Mutations in a nanobody designed against a bacterial YCII-related domain-containing protein

Target sequence: MKYLALIYSAPDAGPQPDSPEFGPYMAVWQSITDTYTNDGVMVAGEALQPVETATSIRIRNGKTELTDGPFAETKEHLGGFYMFECDTLDDAIRYAKMIPTTEHGTVEVRPIMTFE

Starting nanobody sequence: QVQLQESGGGLVQPGGSLRLSCAASGSISSINVMGWYRQDPGKGRELVALIMSNGSTYYAGSVKGRFTISRDNAKNTVYLEMSSLKPEDTAVYYCNAVNKSGGIFFPFFWGQGTQVTVSS

A model of the two together, with the target as the first chain:
Amino acid sequence: MKYLALIYSAPDAGPQPDSPEFGPYMAVWQSITDTYTNDGVMVAGEALQPVETATSIRIRNGKTELTDGPFAETKEHLGGFYMFECDTLDDAIRYAKMIPTTEHGTVEVRPIMTFE
Amino acid sequence: QVQLQESGGGLVQPGGSLRLSCAASGSISSINVMGWYRQDPGKGRELVALIMSNGSTYYAGSVKGRFTISRDNAKNTVYLEMSSLKPEDTAVYYCNAVNKSGGIFFPFFWGQGTQVTVSS
Repeated sequence: MKYLALIYSAPDAGPQPDSPEFGPYMAVWQSITDTYTNDGVMVAGEALQPVETATSIRIRNGKTELTDGPFAETKEHLGGFYMFECDTLDDAIRYAKMIPTTEHGTVEVRPIMTFE
Repeated sequence: QVQLQESGGGLVQPGGSLRLSCAASGSISSINVMGWYRQDPGKGRELVALIMSNGSTYYAGSVKGRFTISRDNAKNTVYLEMSSLKPEDTAVYYCNAVNKSGGIFFPFFWGQGTQVTVSS
């Protein structure tokens, strides 16, 4: 079954390059990529450009409305995702917990609909 | 689609100096962090130094004060000046480029590695 792991973070959240935590933090980012590949669970993953590059689109009464920035005004913004293929939600959560963003932001895991 | 080409490795005596270079090419518009990792046989890669496109740097504690990372943005090239080299610095050194966007560090791109050996 496929699961989407949506990664949300506030701007400038997490260890900064001049902090002692930065090295271990980067090491985790590197190691999870290897783990996901070696375990054969990563279907896809992408990082998004900054929220300032977003365009939000809606149509009301036949009129198109375009807005710069993300639709939701929140403190934590969608920064990217992984798509996992694994047997259970518990497995998907286990892989998602490895993502460093869980320490300073949020990772949302959601099952992807399947049609047989 | 990103190629990283390393140079400058070699054999040097303790206390000596080396300069590593890494040129990036290909689909590089999304790369905003470059740096160096090193690896002993049978171990994972250890982060040595990073440089961001805005000039911010990070150094591992074991190399801070001895190594200097710099970047030529016009050439998309990163340099590692290594001085006061120790036998413990012996490793394969890998150039790294990584995308940082939206608060995440993905994907990682790697060079083929260059051997640095510090021995008498």

The site combined a helix of the target, running through F22, M26, W29 and Q30, with strands bearing I7, A47 and Y82. From the binder's CDR3, I104 reached both helix and strands, F106 lay on the strands, and F105 and F108 rested on the helix. CDR2 residues L50, M52 and Y58 covered the start of that helix and the target's P17, with framework L47 and W110 also touching the helix.

All structures and binding effects here were computed and would need experimental confirmation. Numbering is sequential along each chain. Every mutation was made in the binder and judged against the parent, the best design up to that point.

G102D was predicted to be an improvement. This CDR3 glycine had only grazed the target's S9 and G79. Aspartate rested against target S9, P11 and H77 and hydrogen bonded to H77, while binder S101 gained a bond to the target's G79 backbone. A short polar side chain probably helped anchor the loop here. This mutant became the parent.

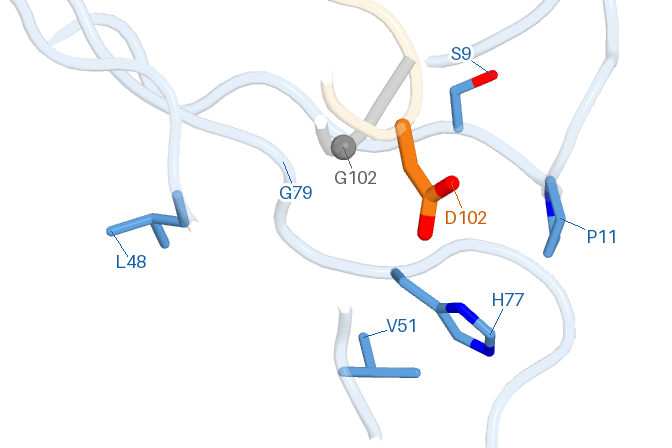
G102D near target S9, P11, H77 and G79, with the old side chain gray, the new one orange and target residues blue. Each close-up shows one of several predicted models, with close polar atoms joined by dashes; the description keeps to bonds found in a majority of the models.

With S56L, the predicted affinity was neither raised nor lowered. The CDR2 serine had just brushed the target's P17, and leucine settled against it, but binder F108 lost touch with target M26. The added nonpolar contact apparently bought little, and the parent stood.

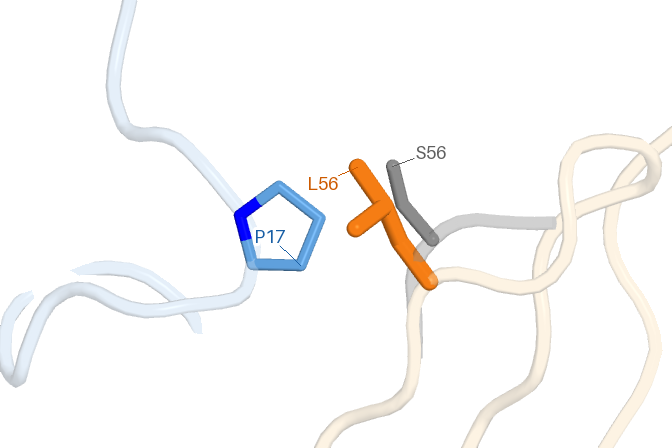
S56L beside target P17.

In the G103P mutant, modelled recognition of the target was poorer. Proline kept this CDR3 position's backbone hydrogen bond to target T101 and added contacts with target S9, G79 and T101. However, binder D102 lost its bond to H77, and binder Y58 slipped off F22. The ring may have restricted the loop backbone unfavorably, and it was not kept.

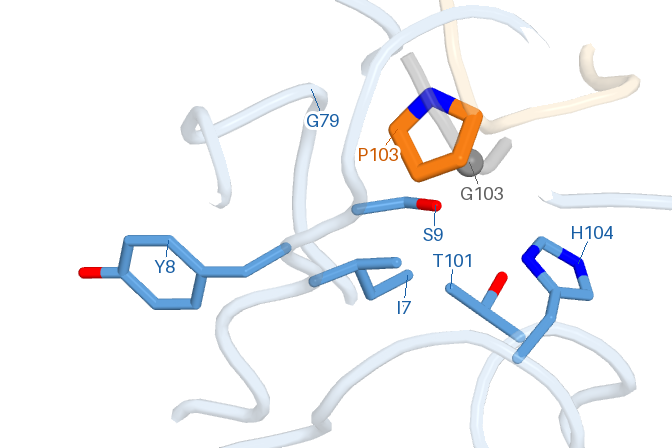
G103P among target S9, G79 and T101.

In the S101W mutant, the computed interaction was greatly weakened. The CDR3 serine had hydrogen bonded to the backbone of target L48 and G79. Tryptophan lay against A47 and G79 but made neither bond, and neighboring D102 came away from target H77. A small hydroxyl seemed to suit this exposed strand backbone far better than a bulky ring, so serine stayed.

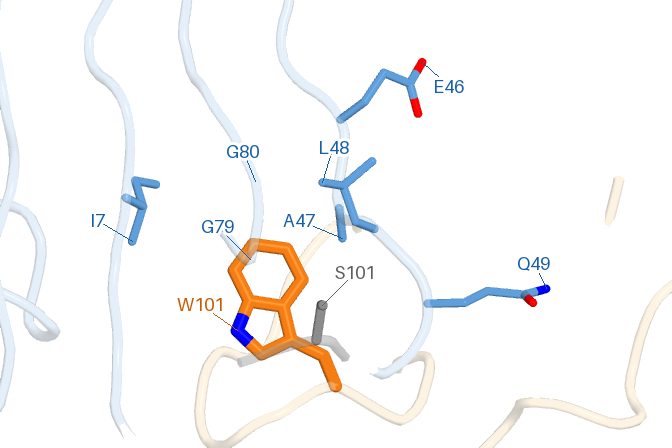
S101W near target A47, L48 and G79.

G103A was a predicted gain. Alanine preserved the backbone bond to target T101 and fitted against target I7, Y8 and G79. Binder I104 reached Y82, and D102 traded H77 for a backbone bond to S9, although this brought it near the like-charged target D12. S101 lost its bond to L48. The methyl group probably filled a small space without proline's backbone constraint. The parent now carried G102D+G103A.

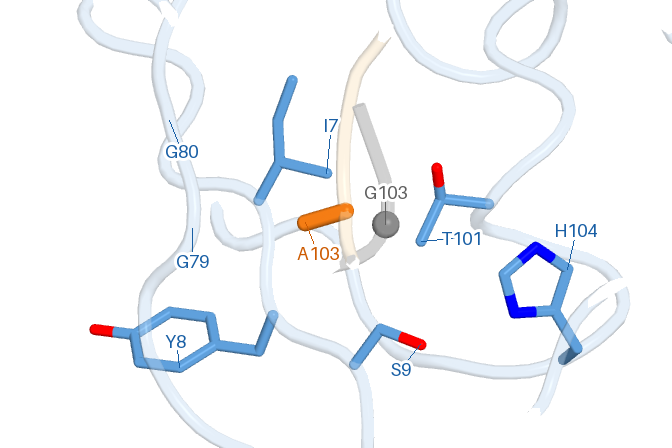
G103A among target I7, Y8, G79 and T101.

D102G+F106L lowered the predicted affinity. Glycine made no lasting contact where aspartate had held target S9 and P11. Leucine at CDR3 position 106 kept target G45 and Y82 and picked up E46 and A47, but gave up T33 and M42. Binder A103 also left I7, Y8 and G79. Either mutation could have unsettled the loop, and neither was retained.

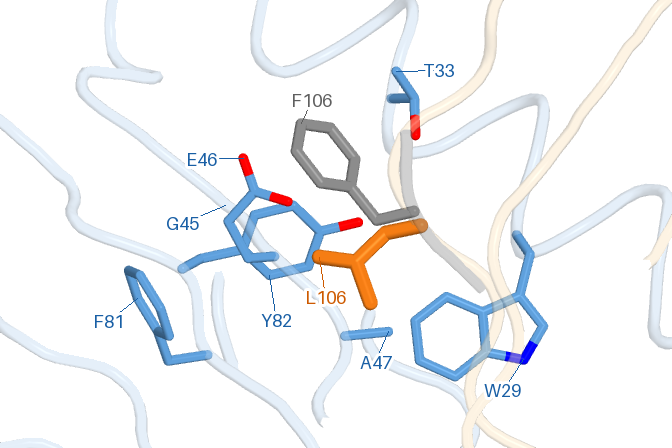
F106L near target T33, G45, E46, A47 and Y82.

In the Y58L mutant, recognition was computed to be poorer. The CDR2 tyrosine had covered target F22 and G23, whereas leucine reached only F22, and binder L47 lost M26. Glycine leaves a flat patch on a helix, which a ring probably covered better than a branched chain. The parent was unchanged.

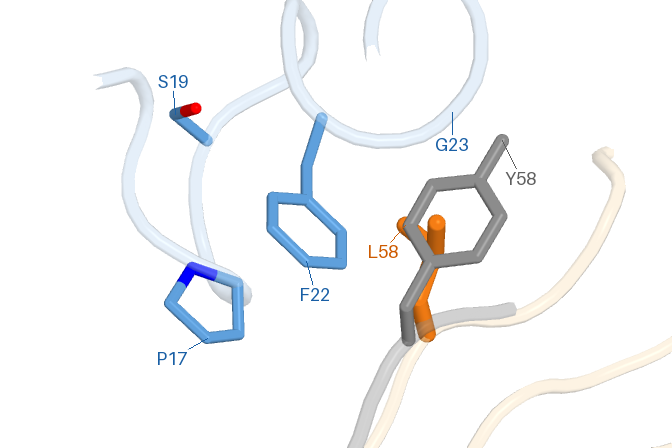
Y58L beside target F22 and G23.

For D102G+F105P, the modelled interaction was weakened. Glycine again gave up target S9 and P11, while proline at 105 kept target M26 and W29 but lost Y25. The binder shifted as a whole, with L50 and Y58 both leaving target F22. Altering backbone flexibility at two CDR3 positions may have caused the shift, but their effects could not be separated. The pair was dropped.

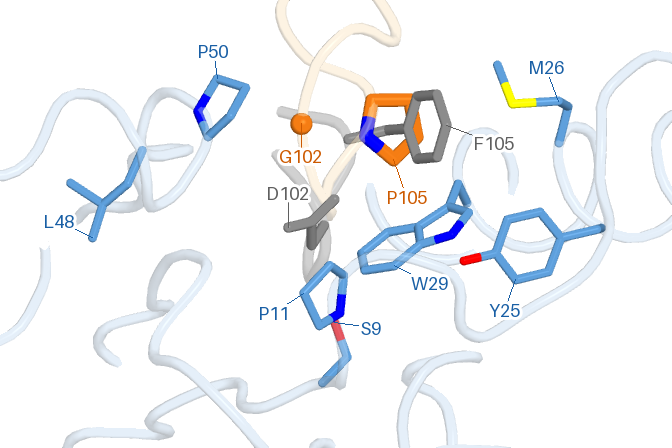
F105P and D102G with target S9, P11, Y25, M26 and W29.

L50W+M52L was predicted to be a setback. In CDR2, L50 had touched target F22 and M26, and tryptophan kept only F22. M52 had spanned target P17 and F22, while leucine made no persistent contact. Both replacements were hydrophobic, so shape and reach were the likelier problem, though neither was tried alone. Both original residues stayed.

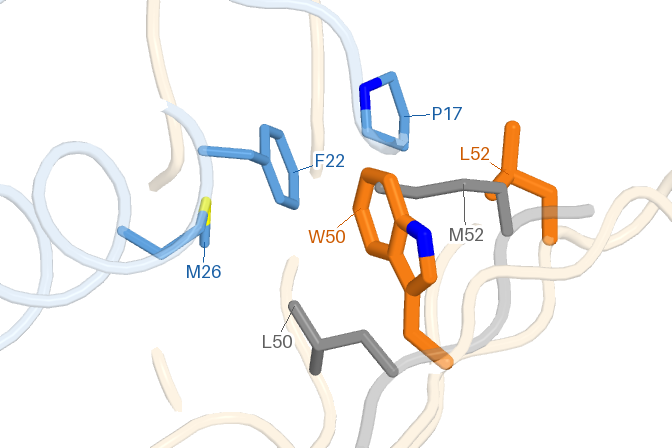
L50W and M52L near target P17, F22 and M26.

Y58W+F105V raised the predicted affinity. Tryptophan extended the contact at 58 from target F22 and G23 to P24. Valine at 105 gave up target Y25 but held M26 and W29. Binder V33, Y37 and L47 gained contacts with target M26, Q30 and G23, respectively, suggesting that the helix sat more closely against the nanobody. This comparison could not divide the credit. Both mutations joined the parent.

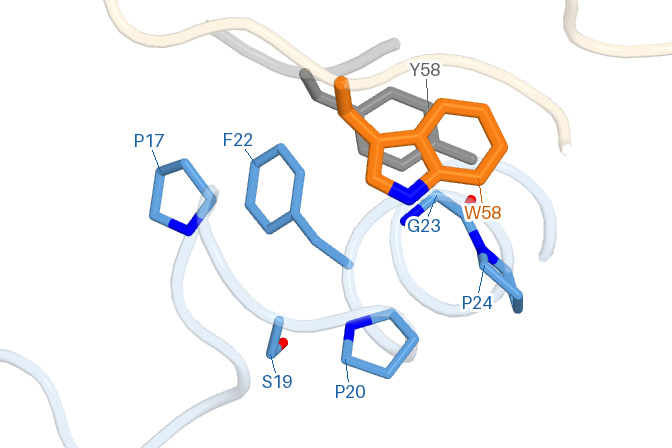
Y58W over target F22, G23 and P24.

In the I104L+F108V mutant, predicted recognition was poorer. Leucine kept most of the target partners of I104, exchanging E46 for G80. Valine, however, only skimmed target Q30 and T33, where F108 had covered both along with W29. Binder F106 also lost T33 and M42. The smaller side chain at 108 was the more visible loss, though its effect was not isolated. The parent stood.

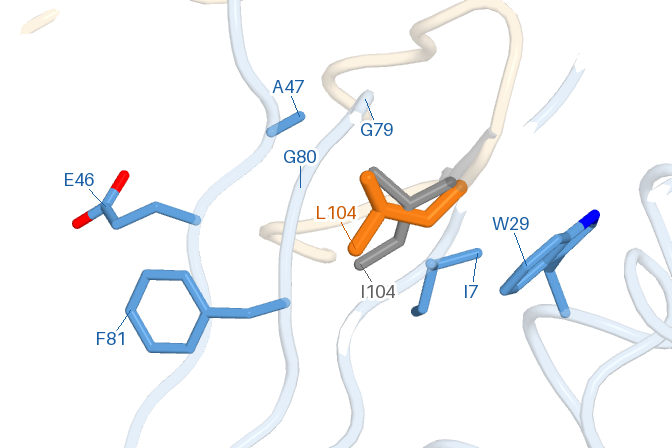
I104L among target I7, W29, E46, A47 and G80.

With N99P+I104F, the computed interaction was severely weakened. N99, in CDR3, had made only a glancing contact with target A47, and proline made no stable one. Phenylalanine at 104 abandoned target I7, E46, A47 and Y82 and lay entirely on the helix, at Y25, M26 and W29. The ring may have been too large for the space between helix and strands, or proline may have redirected the loop. Neither was carried forward.

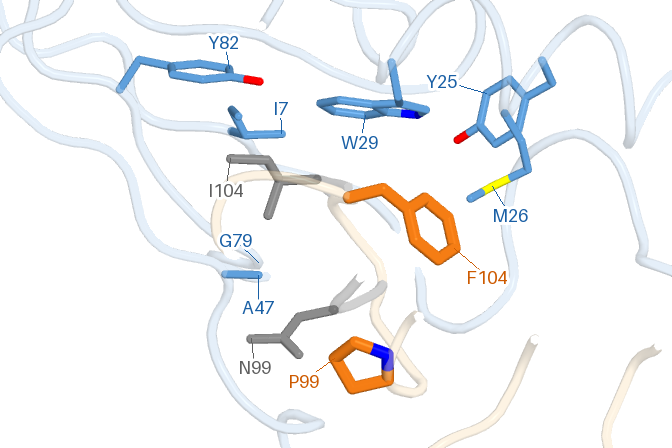
I104F and N99P near target I7, Y25, M26, W29, A47 and Y82.

F106W was a wash by prediction. Tryptophan kept the phenylalanine's contacts with target T33, M42, G45 and Y82, added E46 and hydrogen bonded to the G45 backbone. Meanwhile binder W58 lost F22, and S101 lost its bond to G79. The surface seemed to accept either aromatic, with gains and losses perhaps cancelling. Phenylalanine stayed.

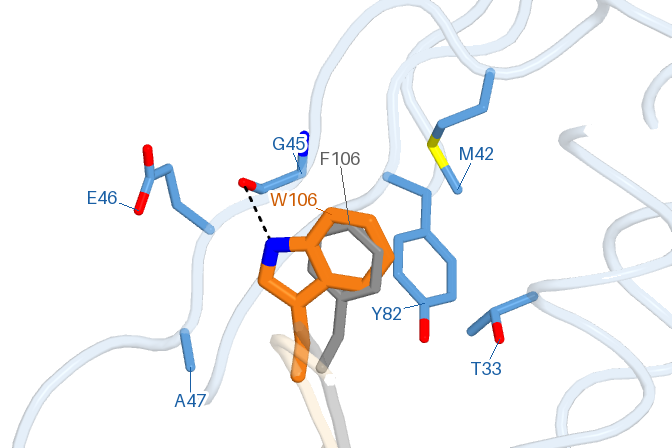
F106W against target T33, M42, G45, E46 and Y82.

S56L, made on the current parent, left the predicted affinity about level. Serine already rested on target P17 in this background, and leucine did the same with no other contact changing. Extra hydrophobic bulk appeared unnecessary at this edge of the site, and serine was retained.

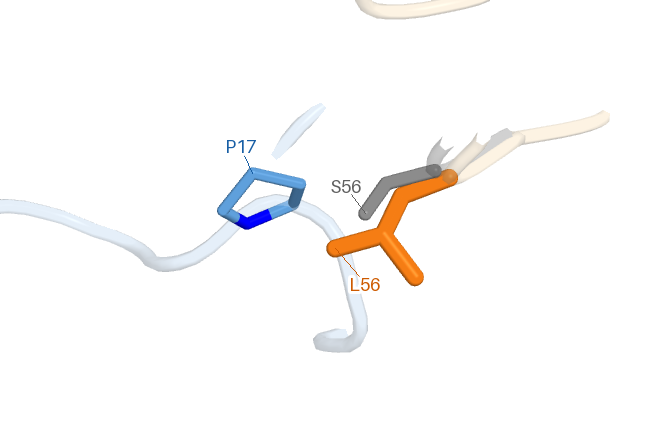
S56L next to target P17.

In the V105F mutant, modelled recognition was poorer. Phenylalanine added target F22 and Y25 to the M26 and W29 that valine touched, but binder W58 lost F22, K100 lost M26, and D102 lost a bond to the target's D12 backbone. The ring may have crowded its neighbors off the target. This single reversion showed that valine was favored with W58 present, and V105 stayed.

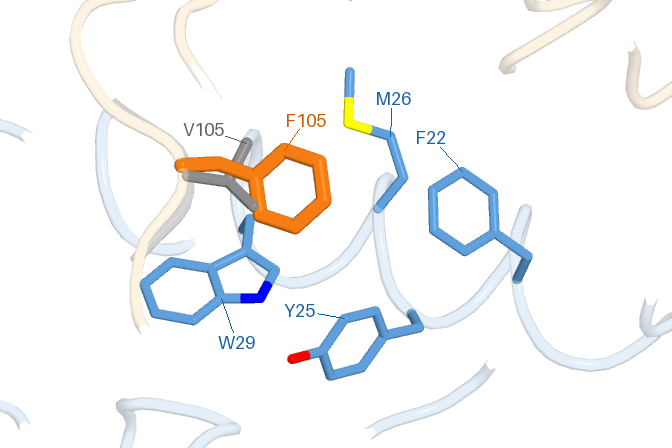
V105F against target F22, Y25, M26 and W29.

In the D102G mutant, the predicted interaction was preserved. Glycine kept the backbone bond to target S9. It lost the P11 contact and the bond to the D12 backbone, but also removed a negative charge close to D12, which may have compensated. The early advantage of aspartate therefore seemed to depend on its surroundings, including the H77 contact it had since lost. The parent kept D102.

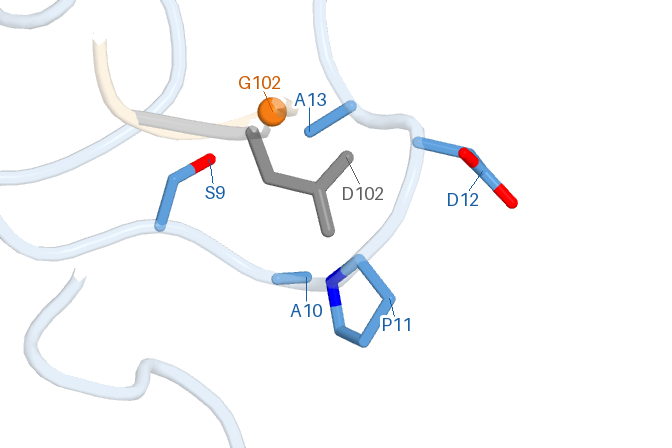
D102G near target S9, P11 and D12.

W58H was a predicted setback. Histidine still touched target F22 and G23 and hydrogen bonded to the backbone of P17 and G23, but it no longer reached P24. Binder V33 and Y37 also lost their helix contacts. As with leucine earlier, a smaller side chain did worse, suggesting that broad ring coverage mattered more than added hydrogen bonds. Tryptophan stayed.

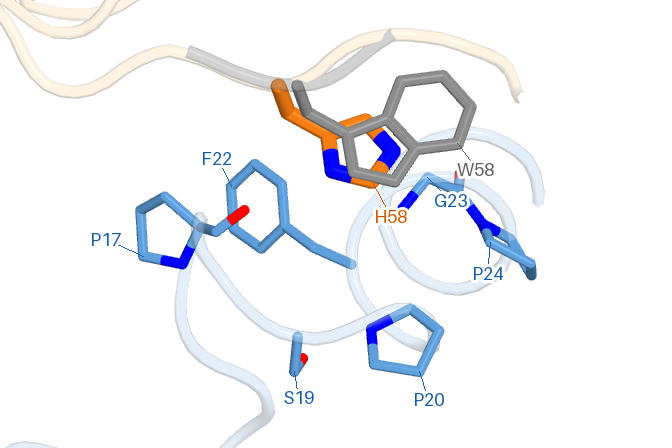
W58H near target P17, F22, G23 and P24.

L50M+F106E sharply lowered the predicted affinity. Methionine kept the leucine's contacts with target F22 and M26. Glutamate hydrogen bonded to target T33 and still touched G45 and Y82, but lost M42. A charge on this largely nonpolar patch would be costly to strip of water, making F106E the likelier cause, although it was not tried alone. The pair was not kept.

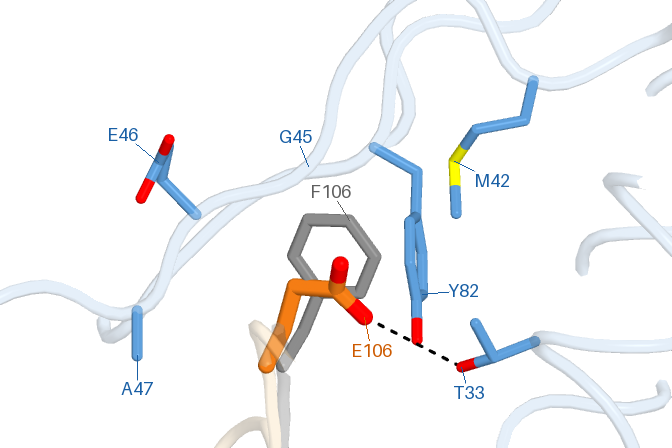
F106E near target T33, M42, G45 and Y82.

The best design overall was Y58W+G102D+G103A+F105V. It was predicted to bind far better than the starting nanobody, and its interface was modelled with confidence.

Final sequence: QVQLQESGGGLVQPGGSLRLSCAASGSISSINVMGWYRQDPGKGRELVALIMSNGSTWYAGSVKGRFTISRDNAKNTVYLEMSSLKPEDTAVYYCNAVNKSDAIVFPFFWGQGTQVTVSS

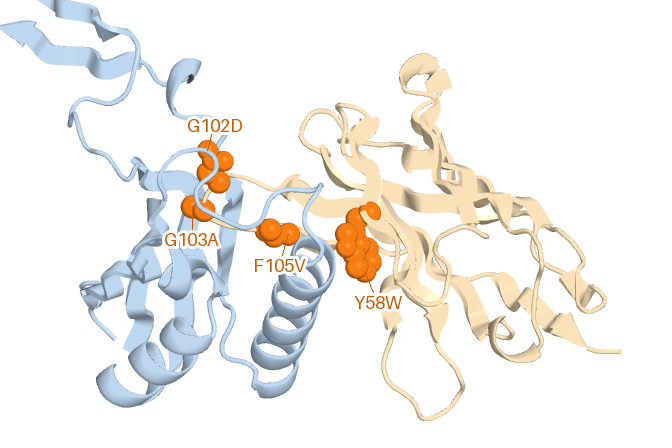
The whole final complex, with the target pale blue, the binder pale orange and the side chains that differ from the start as orange spheres.

For this target, the predictions favored a mostly hydrophobic CDR3 sized to fit between helix and strands. Binder position 103 did best with alanine against target I7, Y8 and G79. Position 105 preferred compact valine on M26 and W29, at least alongside W58, and 106 accepted phenylalanine or tryptophan over M42, G45 and Y82. I104, bridging helix and strands, and F108, on W29, Q30 and T33, appeared worth keeping, though they were changed only in double mutants. Serine at 101 supplied hydrogen bonding to the target backbone, while aspartate at 102 helped early and was later interchangeable with glycine.

In CDR2, the predictions favored a large aromatic at 58 over target F22, G23 and P24, supported by L50 and M52, and showed no preference between serine and leucine at 56. They argued against tryptophan at 101, proline at 103 and smaller side chains at 58. With less certainty, because these came in pairs, they also argued against proline at 99 or 105, a ring at 104 and a negative charge at 106. Added contacts often failed to help when neighboring residues lost their own hold on the target.